# Computational notebook: a 79-residue minibinder against an IDEAL domain-containing protein

The target was the IDEAL domain-containing protein from Bacillaceae.

Target sequence: MLSIKMFKPYYVKEEGHYIRVVLAYQYFSLSLDDQIYHFVPLESREIRMNRVTHEIENQQDVFVFQKGKSYNHMKLAELMQIPDFQEHLAYILNPYMMVTDNQQREDEIDQVIFELERMNLIRLIDQSLDEKNYEDFLYYSSKLNEM

Starting binder sequence: NRRFRKLIRGFQIAIDFLGSYGGRFASAVAAAKRMRRRLERRAEEDDDDDEEEEEEEEEEALNALKSLLPLMSLIQRAQ

Modelled complex:
């Protein structure tokens, strides 16, 4: 019977289009027929998720587990077949999906504020021309160009 | 709350814009002022335990600002 004994990241790092789950001996172990095998970084040491597609990118990478002199080599694709592995991985990755949603809300607010500022600057430029206030015209025109 | 501060700024812009037309949009200005005051009160509260209510207030405020954009755009094109 193959199951997860412990699965916690050593750390998680956001890099461009990827979320990298970096693993360590102390925090990643399996139970195979009631025997505990610990992760060792002899081959791959991280799991990579694409931030856009939410797919695991390195399913063909090999992860090594050790019990004494016995070694077990498993592709990430094989680890993914363990039912509780995917639950643990989802728990690790979920906060980073929620940060993406918060950034989308922040962007929406920023876009509305940008449009309001643009419209108000145009109004102020028009007003400055009507009043022949050339100092204000230059000032507001400059601010609009910096947008 | 940073989002509240941004939304407060947005309502101030709308108030300044709509208020510049000599009272023609007094109802919209009054509504925008009410929303700004609600957000200002919420921003002064130090209790962060009620995140769900904050998200609801943010969404309501954002939708209110978005509803003002078509009016402001129409006014500007009529100039």
């Amino acid at each position: 019977m193959l199951s997860i004994k412990m699965f916690k990241p050593y750390y998680v790092k956001e890099e461009g289009h990827y979320i990298r789950v970096v693993l360590a001996y102390q925090y990643f172990s399996l139970s195979l027929d009631d025997q505990i095998y610990h992760f060792v970084p002899l081959e791959s040491r991280e799991i990579r998720m694409n931030r856009v597609t939410h797919e695991i990118e390195n399913q063909q990478d090999v992860f090594v587990f050790q019990k004494g002199k016995s070694y077990n080599h498993m592709k990430l694709a094989e680890l993914m077949q363990i039912p509780d592995f995917q639950e643990h991985l989802a728990y690790i990755l979920n906060p980073y999906m929620m940060v993406t949603d918060n950034q989308q809300r922040e962007d929406e607010i920023d876009q509305v504020i940008f449009e309001l500022e643009r419209m108000n600057l145009i109004r102020l430029i028009d007003q400055s021309l009507d009043e022949k206030n050339y100092e204000d015209f230059l000032y507001y025109s400059s601010k609009l160009n910096e947008m | 709350n940073r989002r509240f501060r941004k939304l407060i700024r947005g309502f101030q812009i709308a108030i300044d814009f709509l208020g510049s037309y000599g009272g023609r949009f007094a109802s919209a200005v009054a509504a925008a002022k009410r929303m700004r005051r609600r957000l200002e009160r919420r921003a002064e509260e130090d209790d962060d335990d009620d995140e769900e209510e904050e998200e609801e207030e943010e969404e309501e405020a954002l939708n209110a600002l978005k509803s003002l954009l078509p009016l402001m755009s129409l006014i500007q094109r009529a100039q």

All structures and outcomes below were computed from models and interface scores, and none was measured by experiment.

## 1. R3→L, K6→I, R9→Q, E58→W

The first step made four swaps in the binder: R3→L, K6→I and R9→Q along helix 1, and E58→W on helix 3. The result was far inferior by the score to the parent sequence, here the starting design. In the parent, R3 bridged to target E106, packed on target I109 and hydrogen-bonded to the backbone of N102. K6 bridged to target E106 and D110, and R9 to target E117, while E58 only grazed target R105. The model of the variant did not settle on a trustworthy placement, so its contacts could not be read. Three positive charges facing target acids had gone at once, which probably hurt, though the shares cannot be separated.

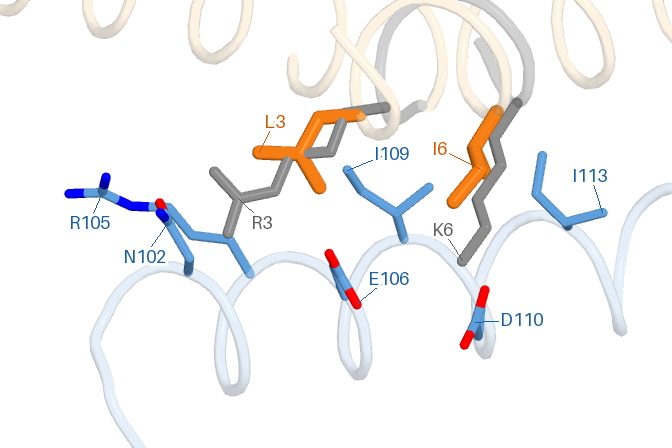
Close-up of R3→L and K6→I, with the old side chains gray, the new ones orange and target residues N102, R105, E106, I109, D110 and I113 blue. Here and below, any dashes link polar atoms that lie close in one sampled model; a bond that most other predictions lack is treated as absent in the text.

## 2. R2→Y, K6→Q, F17→E, L65→M

Next came R2→Y, K6→Q and F17→E on helix 1, with L65→M on helix 3. By the score this was far inferior to the parent sequence. R2 and K6 had both bridged to target E106, K6 also reaching target D110. F17 had packed on target M119 and R123, and L65 on target V112 and L116. No reliable docked arrangement came out of the modelling, so nothing can be said about the new contacts. Tyrosine and glutamine carry no full positive charge to answer the target's acids, a likely part of the loss, but the four swaps were never separated.

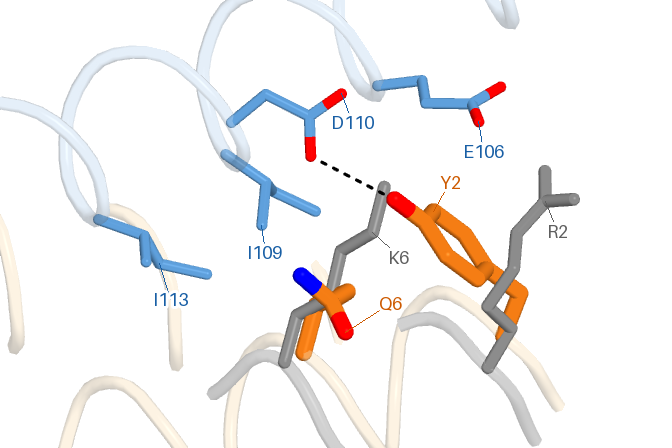
Close-up of K6→Q and R2→Y beside target residues E106, I109, D110 and I113.

## 3. R3→K, L7→V, I13→S, L62→A

This step kept a positive charge at position 3 with R3→K and trimmed three greasy side chains: L7→V and I13→S on helix 1, and L62→A on helix 3. It too was far inferior by the score. In the parent sequence, L7 packed on target I109, I13 on target L116, E117 and N120, and L62 on target E108, I109 and V112. The variant's position on the target was too uncertain to interpret. Smaller or more polar side chains bury less nonpolar surface, so a weakened greasy core is a reasonable inference, shared among the swaps.

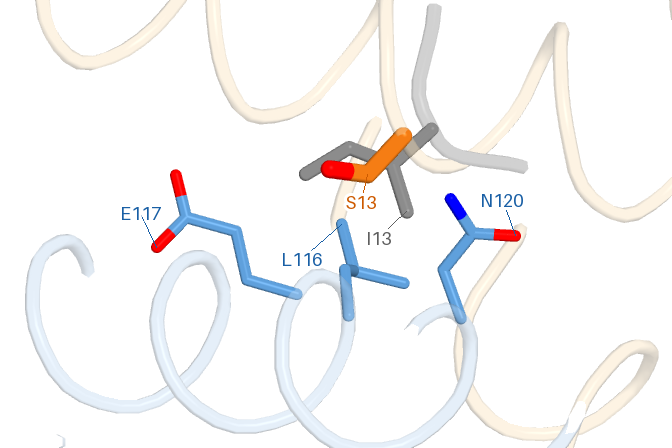
Close-up of I13→S beside target residues L116, E117 and N120.

## 4. R2→M, L69→Y

Two swaps were paired here: R2→M near the start of helix 1 and L69→Y on helix 3. The pair was plainly inferior by the score to the parent sequence. This time the modelled interface could be read. M2 had no steady contact with the target, so the salt bridge from R2 to target E106 was gone. Y69 packed on target E115 and M119, where L69 had packed on target L116 and M119. Binder K66 gained packing on target E108. Methionine has no charge to pair with a glutamate, which may explain some of the drop; how much belongs to the tyrosine is unknown.

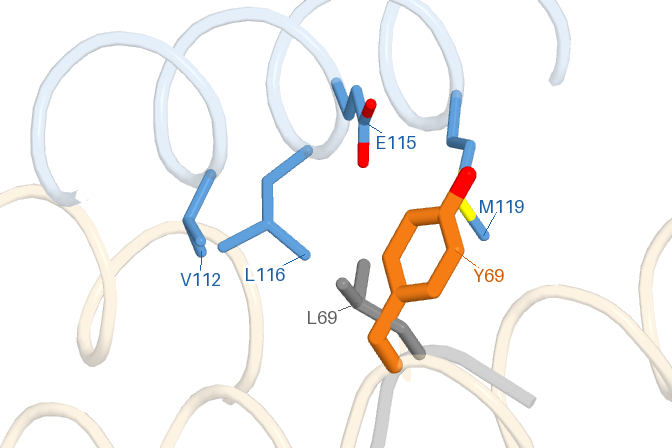
Close-up of L69→Y beside target residues V112, E115, L116 and M119.

## 5. R9→A, D16→E, E59→S, L65→E

The swaps were R9→A and D16→E on helix 1, and E59→S and L65→E on helix 3. Scored against the parent sequence, the variant was far inferior. R9 had bridged to target E117 and E59 to target R105; D16 made only slight contact with target R123. L65 had packed on target V112 and L116. The prediction gave no dependable placement for the new binder. A charged glutamate is poorly suited to a spot between a valine and a leucine, so L65→E is one plausible culprit, alongside the two lost charge pairs.

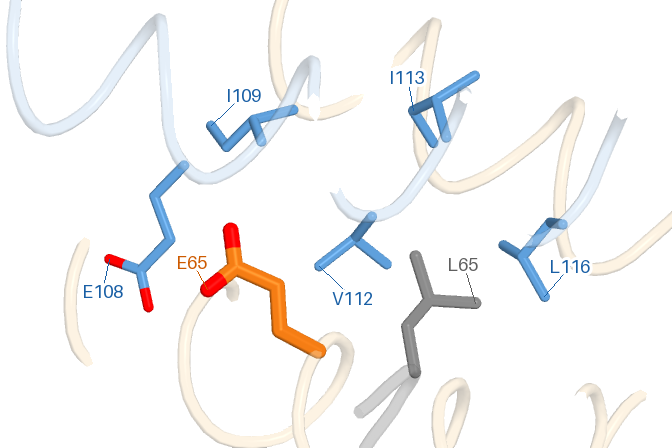
Close-up of L65→E, the variant laid onto the earlier design's pose, beside target residues E108, I109, V112, I113 and L116.

## 6. R3→I, D46→E, L74→A, Q76→R

R3→I on helix 1 was combined with D46→E in a loop and with L74→A and Q76→R on helix 3. The outcome was about level with the parent sequence by the score, and the parent was kept. I3 gave up the salt bridge to target E106 and the hydrogen bond to the backbone of N102, yet still packed on target E106 and I109. R76 lost the hydrogen bond to the backbone of target M119, kept packing on target I122, and sat near target R118, a like charge. Positions 46 and 74 had no steady target contact before or after. Binder K6 gained packing on target I113. Greasy packing by I3 may have offset its lost polar contacts.

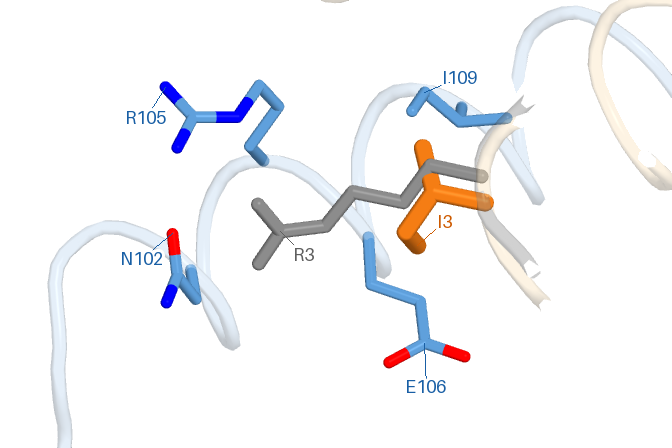
Close-up of R3→I beside target residues N102, R105, E106 and I109.

## 7. G10→A, I13→Y, G19→E, Q76→R

Three swaps fell on helix 1, G10→A, I13→Y and G19→E, and Q76→R returned on helix 3. This combination was far inferior by the score. In the parent sequence G10 lay lightly against target I113 and L116, I13 packed on target L116, E117 and N120, and G19 had no steady contact. Q76 hydrogen-bonded to the backbone of target M119 and packed on target M119 and I122. No binding arrangement was predicted with confidence. Tyrosine is much bulkier than isoleucine and may have fitted badly at position 13, but the step does not isolate it.

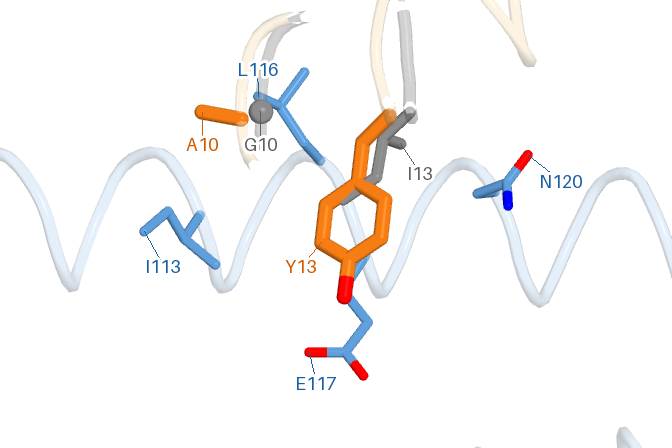
Close-up of I13→Y and G10→A beside target residues I113, L116, E117 and N120.

## 8. R3→I, I13→L

R3→I came back, now with I13→L, both on helix 1. The pair was superior by the score, so both swaps were carried forward into a new parent sequence. I3 again traded its polar contacts for packing on target E106 and I109. L13 packed on target L116 and E117, and its backbone hydrogen-bonded to target N120. Elsewhere in the binder, K6 packed on target I113, K66 packed on target E108, and the backbone of F17 hydrogen-bonded to target N120. In exchange, S20 lost its hydrogen bond to target R123, Y21 its packing there, and L62 its packing on target V112. Leucine kept position 13 greasy at the same size, perhaps with a better fit, though the two swaps were not tested apart.

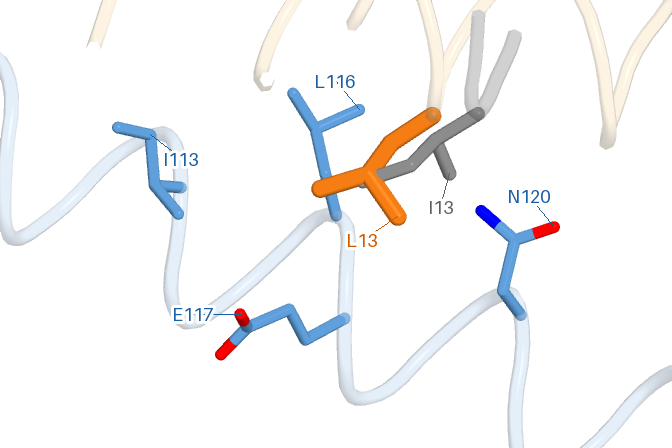
Close-up of I13→L beside target residues I113, L116, E117 and N120.

## 9. K6→M, G10→W, D16→Y, E58→W

Against the new parent sequence, this step set K6→M, G10→W and D16→Y on helix 1 and E58→W on helix 3. It was far inferior by the score. K6 had bridged to target E106 and D110 while packing on target I109 and I113, and E58 now bridged to target R105. G10 and D16 made only slight contacts. The variant's docking could not be modelled with any certainty. Replacing glycine with tryptophan, the largest side chain, probably crowded a close approach of the helices, while two charge pairs were lost as well.

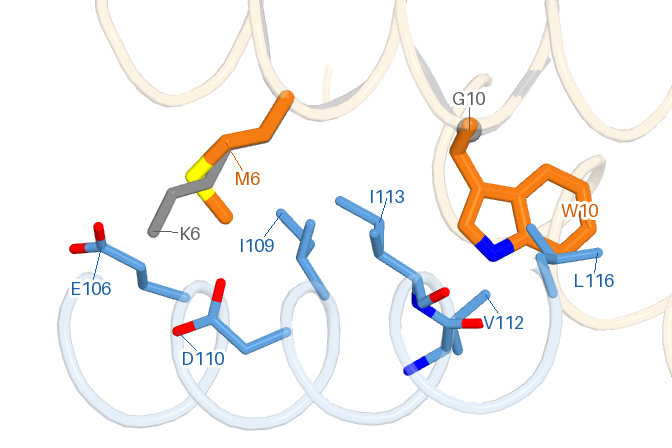
Close-up of K6→M and G10→W, the variant laid onto the earlier design's pose, beside target residues E106, I109, D110, V112, I113 and L116.

## 10. G10→A, F17→W, S27→E, E54→A

The swaps were G10→A and F17→W on helix 1, S27→E on helix 2 and E54→A on helix 3. Together they were superior by the score, and all four joined the parent sequence. W17 packed on target M119, N120 and R123, as F17 had, but lost the backbone hydrogen bond to target N120. A10 lay lightly against target V112, I113 and L116. Positions 27 and 54 had no steady target contact. Binder K6 gained packing on target E106 and L69 on target E115, while I3 lost target I109, L65 lost target L116 and K66 lost its packing on target E108. Tryptophan's larger aromatic face may have helped, but the mixed contacts do not settle the matter.

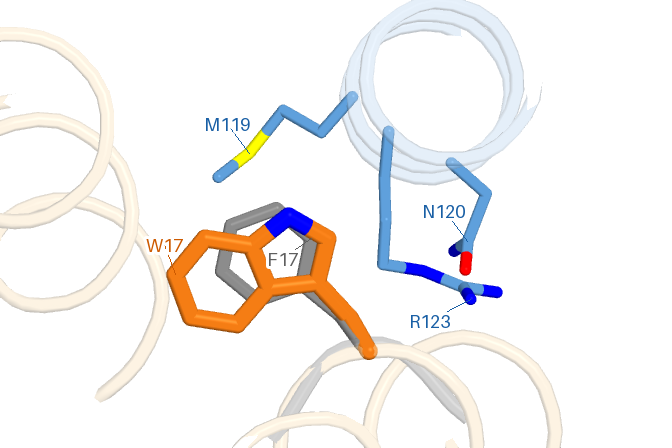
Close-up of F17→W, the old binder laid onto the new pose, beside target residues M119, N120 and R123.

## 11. L13→K, K66→I, L69→I, Q76→L

One swap sat on helix 1, L13→K, and three on helix 3: K66→I, L69→I and Q76→L. The set was far inferior by the score to the parent sequence. L13 had packed on target L116 and E117, K66 had bridged to target E108, L69 had packed on target E115 and L116, and Q76 had held the backbone of target M119. The modelled placement was not credible enough to compare contacts. Lysine puts a charge where a greasy side chain had met target L116, a likely cost, but the loss of the K66 bridge may matter too.

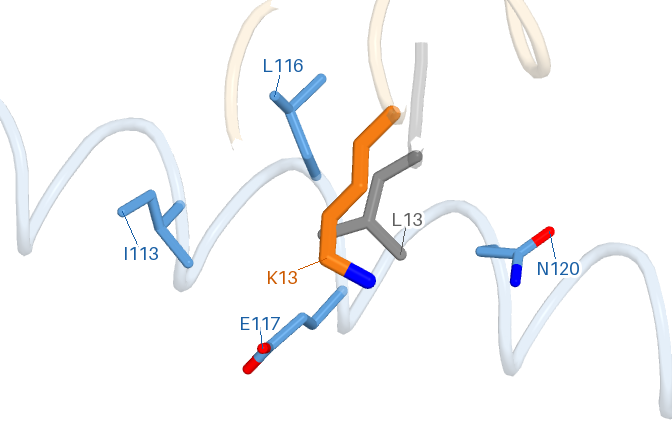
Close-up of L13→K beside target residues I113, L116, E117 and N120.

## 12. F25→Y, E58→Q

F25→Y, in a loop, was paired with E58→Q on helix 3. By the score the variant roughly equalled the parent sequence, which stayed in place. Position 25 had no steady target contact either way. Q58 replaced the salt bridge to target R105 with a hydrogen bond and some packing on the same arginine. The W17 side chain gained a hydrogen bond to the backbone of target M119, while Q76 lost its contacts with that residue. Glutamine is polar enough to stay paired with arginine, which fits the near tie.

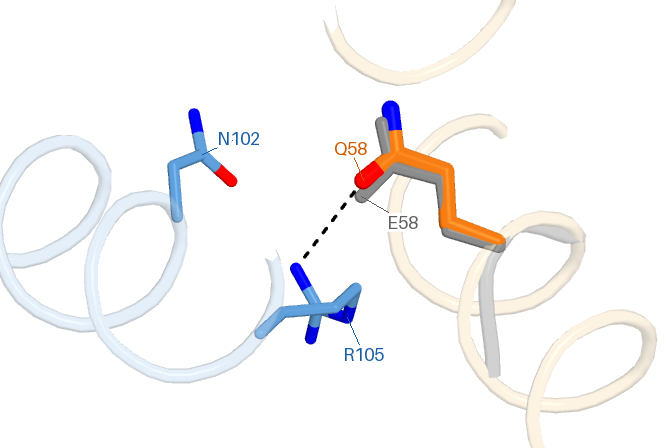
Close-up of E58→Q, the old binder laid onto the new pose, beside target residues N102 and R105.

## 13. E58→Q, L74→A

E58→Q appeared again, this time with L74→A, both on helix 3. The score again put the variant about even with the parent sequence, and nothing was carried forward. Q58 hydrogen-bonded to target R105 in place of the salt bridge. Position 74 had no steady target contact with either residue. The result agrees with the previous step: a neutral polar partner for this arginine seemed to serve about as well as a charged one.

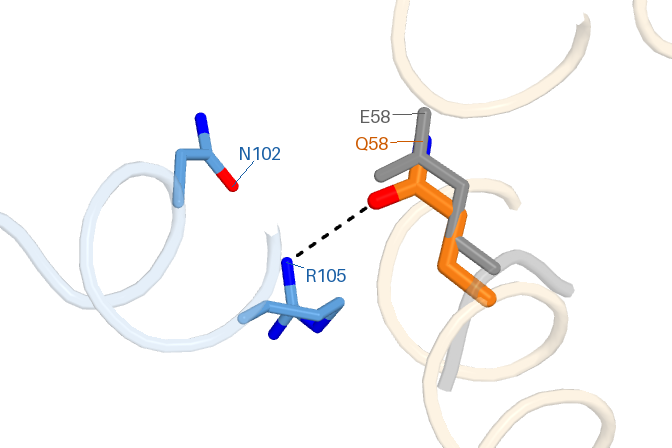
Close-up of E58→Q beside target residues N102 and R105.

## 14. K6→E, D16→W, M72→L, Q76→W

Helix 1 received K6→E and D16→W, and helix 3 received M72→L and Q76→W. The variant was far inferior by the score. In the parent sequence K6 bridged to target E106 and D110 and packed on target E106, I109 and I113. M72 packed on target L116 and M119, and Q76 gripped the backbone of target M119. The model could not place the altered binder convincingly. K6→E set a negative charge facing two target acids, so repulsion is a strong suspect, though three other swaps came with it.

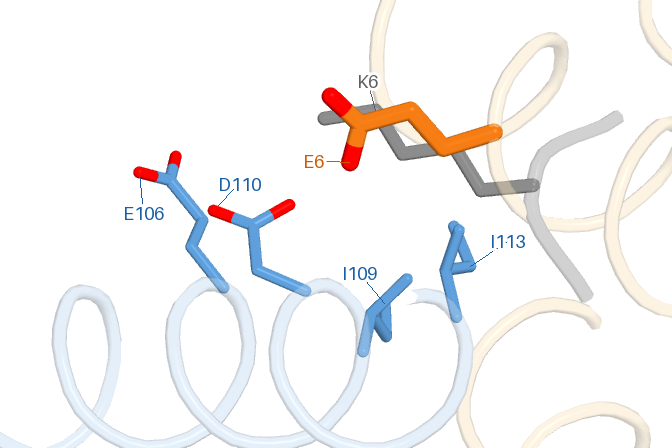
Close-up of K6→E beside target residues E106, I109, D110 and I113.

## 15. K6→R, R9→H, L13→M, E58→R

This step made K6→R, R9→H and L13→M on helix 1 and E58→R on helix 3. It was far inferior by the score, even though its contacts could be read. R6 kept the bridge to target D110 and packing on target I109 and I113 but lost target E106. H9 and R58 had no steady target contact, so the bridges to target E117 and R105 vanished. M13 packed on target I113, L116 and E117 without the backbone hydrogen bond to N120. W17 hydrogen-bonded to the backbone of target M119 but lost packing on N120, and Q76 lost its hydrogen bond to M119. Arginine at 58 would repel target R105, one likely cost among several.

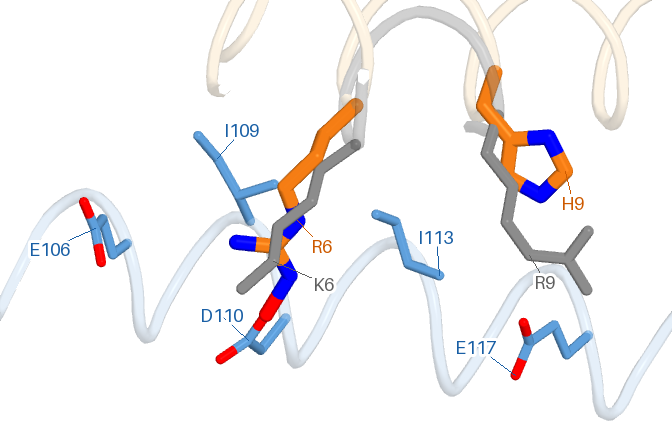
Close-up of K6→R and R9→H beside target residues E106, I109, D110, I113 and E117.

## 16. L62→R, Q76→L

Two helix 3 positions changed, L62→R and Q76→L. The pair was inferior by the score to the parent sequence, by a plain margin. R62 bridged to target E108 and packed on target R105, but lost L62's packing on target I109. L76 still packed on target M119 without the hydrogen bond to its backbone. Binder K66 lost its own bridge to target E108, K6 its packing on target E106 and L69 its packing on target E115, while E58 gained packing on target R105. The new arginine may simply have taken over E108 from K66, leaving less greasy contact.

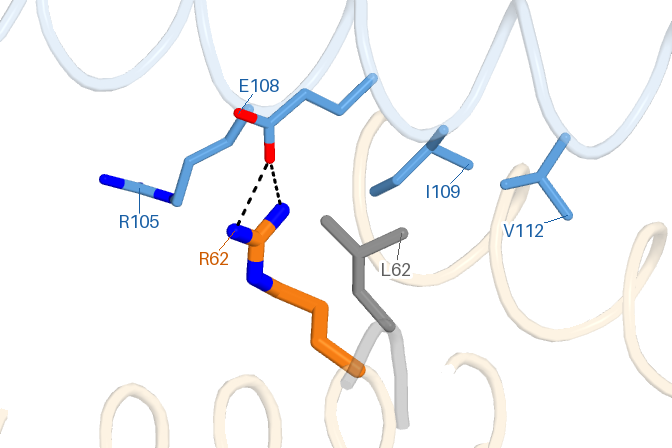
Close-up of L62→R beside target residues R105, E108, I109 and V112.

## 17. R9→Q, A10→D, S20→E, Q76→M

R9→Q, A10→D and S20→E altered helix 1, and Q76→M altered helix 3. The outcome was far inferior by the score. The binder was modelled in a different pose, so contacts cannot be matched strictly position by position. Q9, D10 and E20 all lacked steady target contact, whereas R9 had bridged to target E117 and S20 had packed on target R123. M76 packed on target M119 and I122 but had no hydrogen bond to the M119 backbone. Aspartate at position 10, which had faced target V112, I113 and L116, was probably unwelcome in such greasy surroundings.

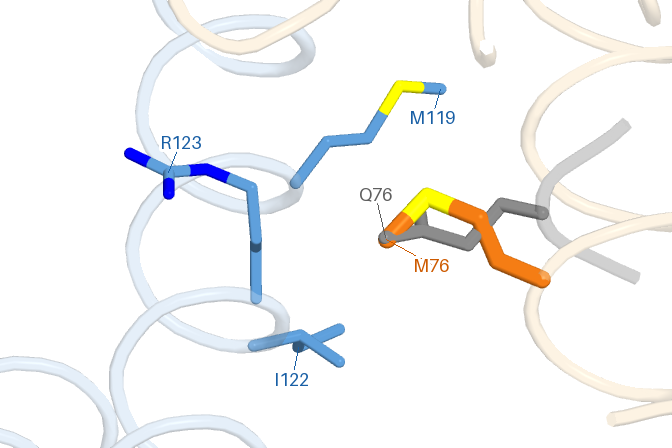
Close-up of Q76→M beside target residues M119, I122 and R123.

## 18. L13→F, E55→I, E58→P, L69→A

L13→F on helix 1 joined E55→I, E58→P and L69→A on helix 3. Against the parent sequence this was far inferior by the score. L13 had packed on target L116 and E117, E58 had bridged to target R105, L69 had packed on target E115 and L116, and E55 had only brushed target R105. The variant had no firmly predicted seat on the target. Proline tends to disrupt helices, so E58→P may have disturbed helix 3 itself, but the other swaps could also have contributed.

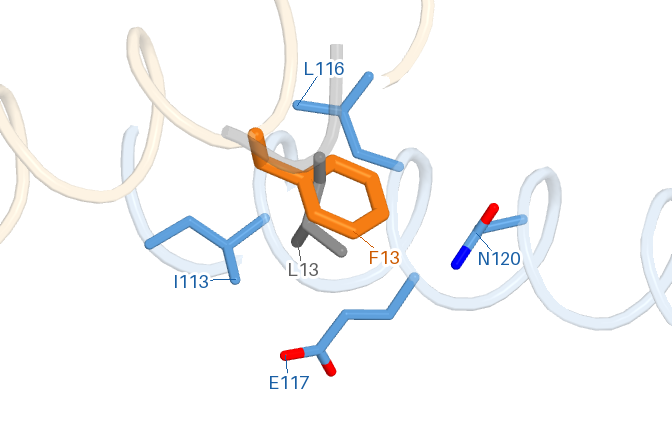
Close-up of L13→F beside target residues I113, L116, E117 and N120.

## 19. L7→I, R9→H, D16→Q, L62→H

The swaps were L7→I, R9→H and D16→Q on helix 1 and L62→H on helix 3. The variant was plainly inferior by the score, and the parent sequence stood. I7 still packed on target I109, and Q16 kept the same slight contact with target N120 and R123. H9 packed on target I113 in place of the bridge to target E117. H62 held target E108 and I109 but lost target R105. The missing charge pair at position 9 is a fair suspect, since histidine is a weaker partner for glutamate than arginine.

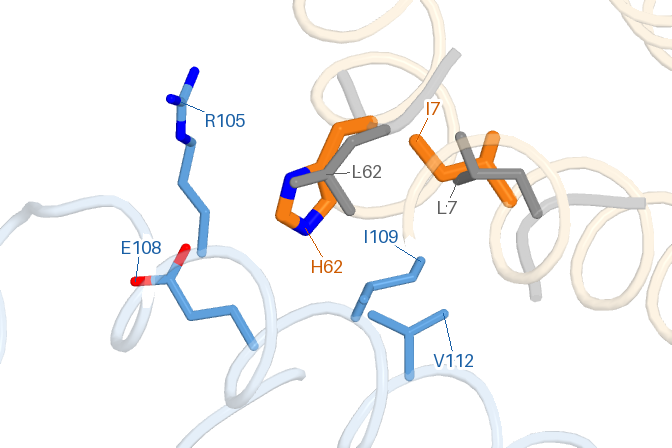
Close-up of L62→H and L7→I beside target residues R105, E108, I109 and V112.

## The best design

The best design by the score was the parent sequence left by step 10, carrying R3→I, G10→A, I13→L, F17→W, S27→E and E54→A.

Final binder sequence: NRIFRKLIRAFQLAIDWLGSYGGRFAEAVAAAKRMRRRLERRAEEDDDDDEEEAEEEEEEALNALKSLLPLMSLIQRAQ

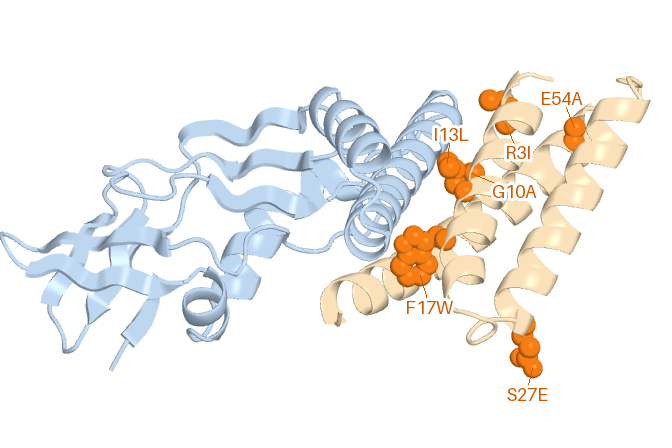
The whole final complex, with the target pale blue, the binder pale orange and the side chains that differ from the start shown as orange spheres.

## What this target wants from a binder

The predictions favor two binder helices, 1 and 3, lying along a target surface that mixes acids with greasy residues. On helix 1, positive side chains at 2, 6 and 9 suit target E106, D110 and E117. Every swap that removed one of those charges fell in a losing step, though always with company. Even K6→R lost, again in a mixed step. Position 3 tolerated isoleucine in place of arginine.

Position 13 favors leucine: serine, tyrosine, lysine, methionine and phenylalanine all appeared in losing steps. Position 17 favors a large aromatic side chain against target M119, N120 and R123. Position 10 favors something small; alanine appeared in both a losing and a winning step, while tryptophan and aspartate only lost.

On helix 3, leucines at 62, 65 and 69 and methionine at 72 supply greasy packing, and K66 pairs with target E108. Position 58 needs a partner for target R105, and glutamate or glutamine scored about alike. Glutamine at 76 holds the backbone of target M119; its greasy replacements came only in losing steps, while arginine there had mixed results.

The predictions advise against negative charge facing the target's acids, positive charge facing R105, and charged or oversized side chains in the greasy stretch. Because most swaps were tested in groups, these are leanings rather than rules.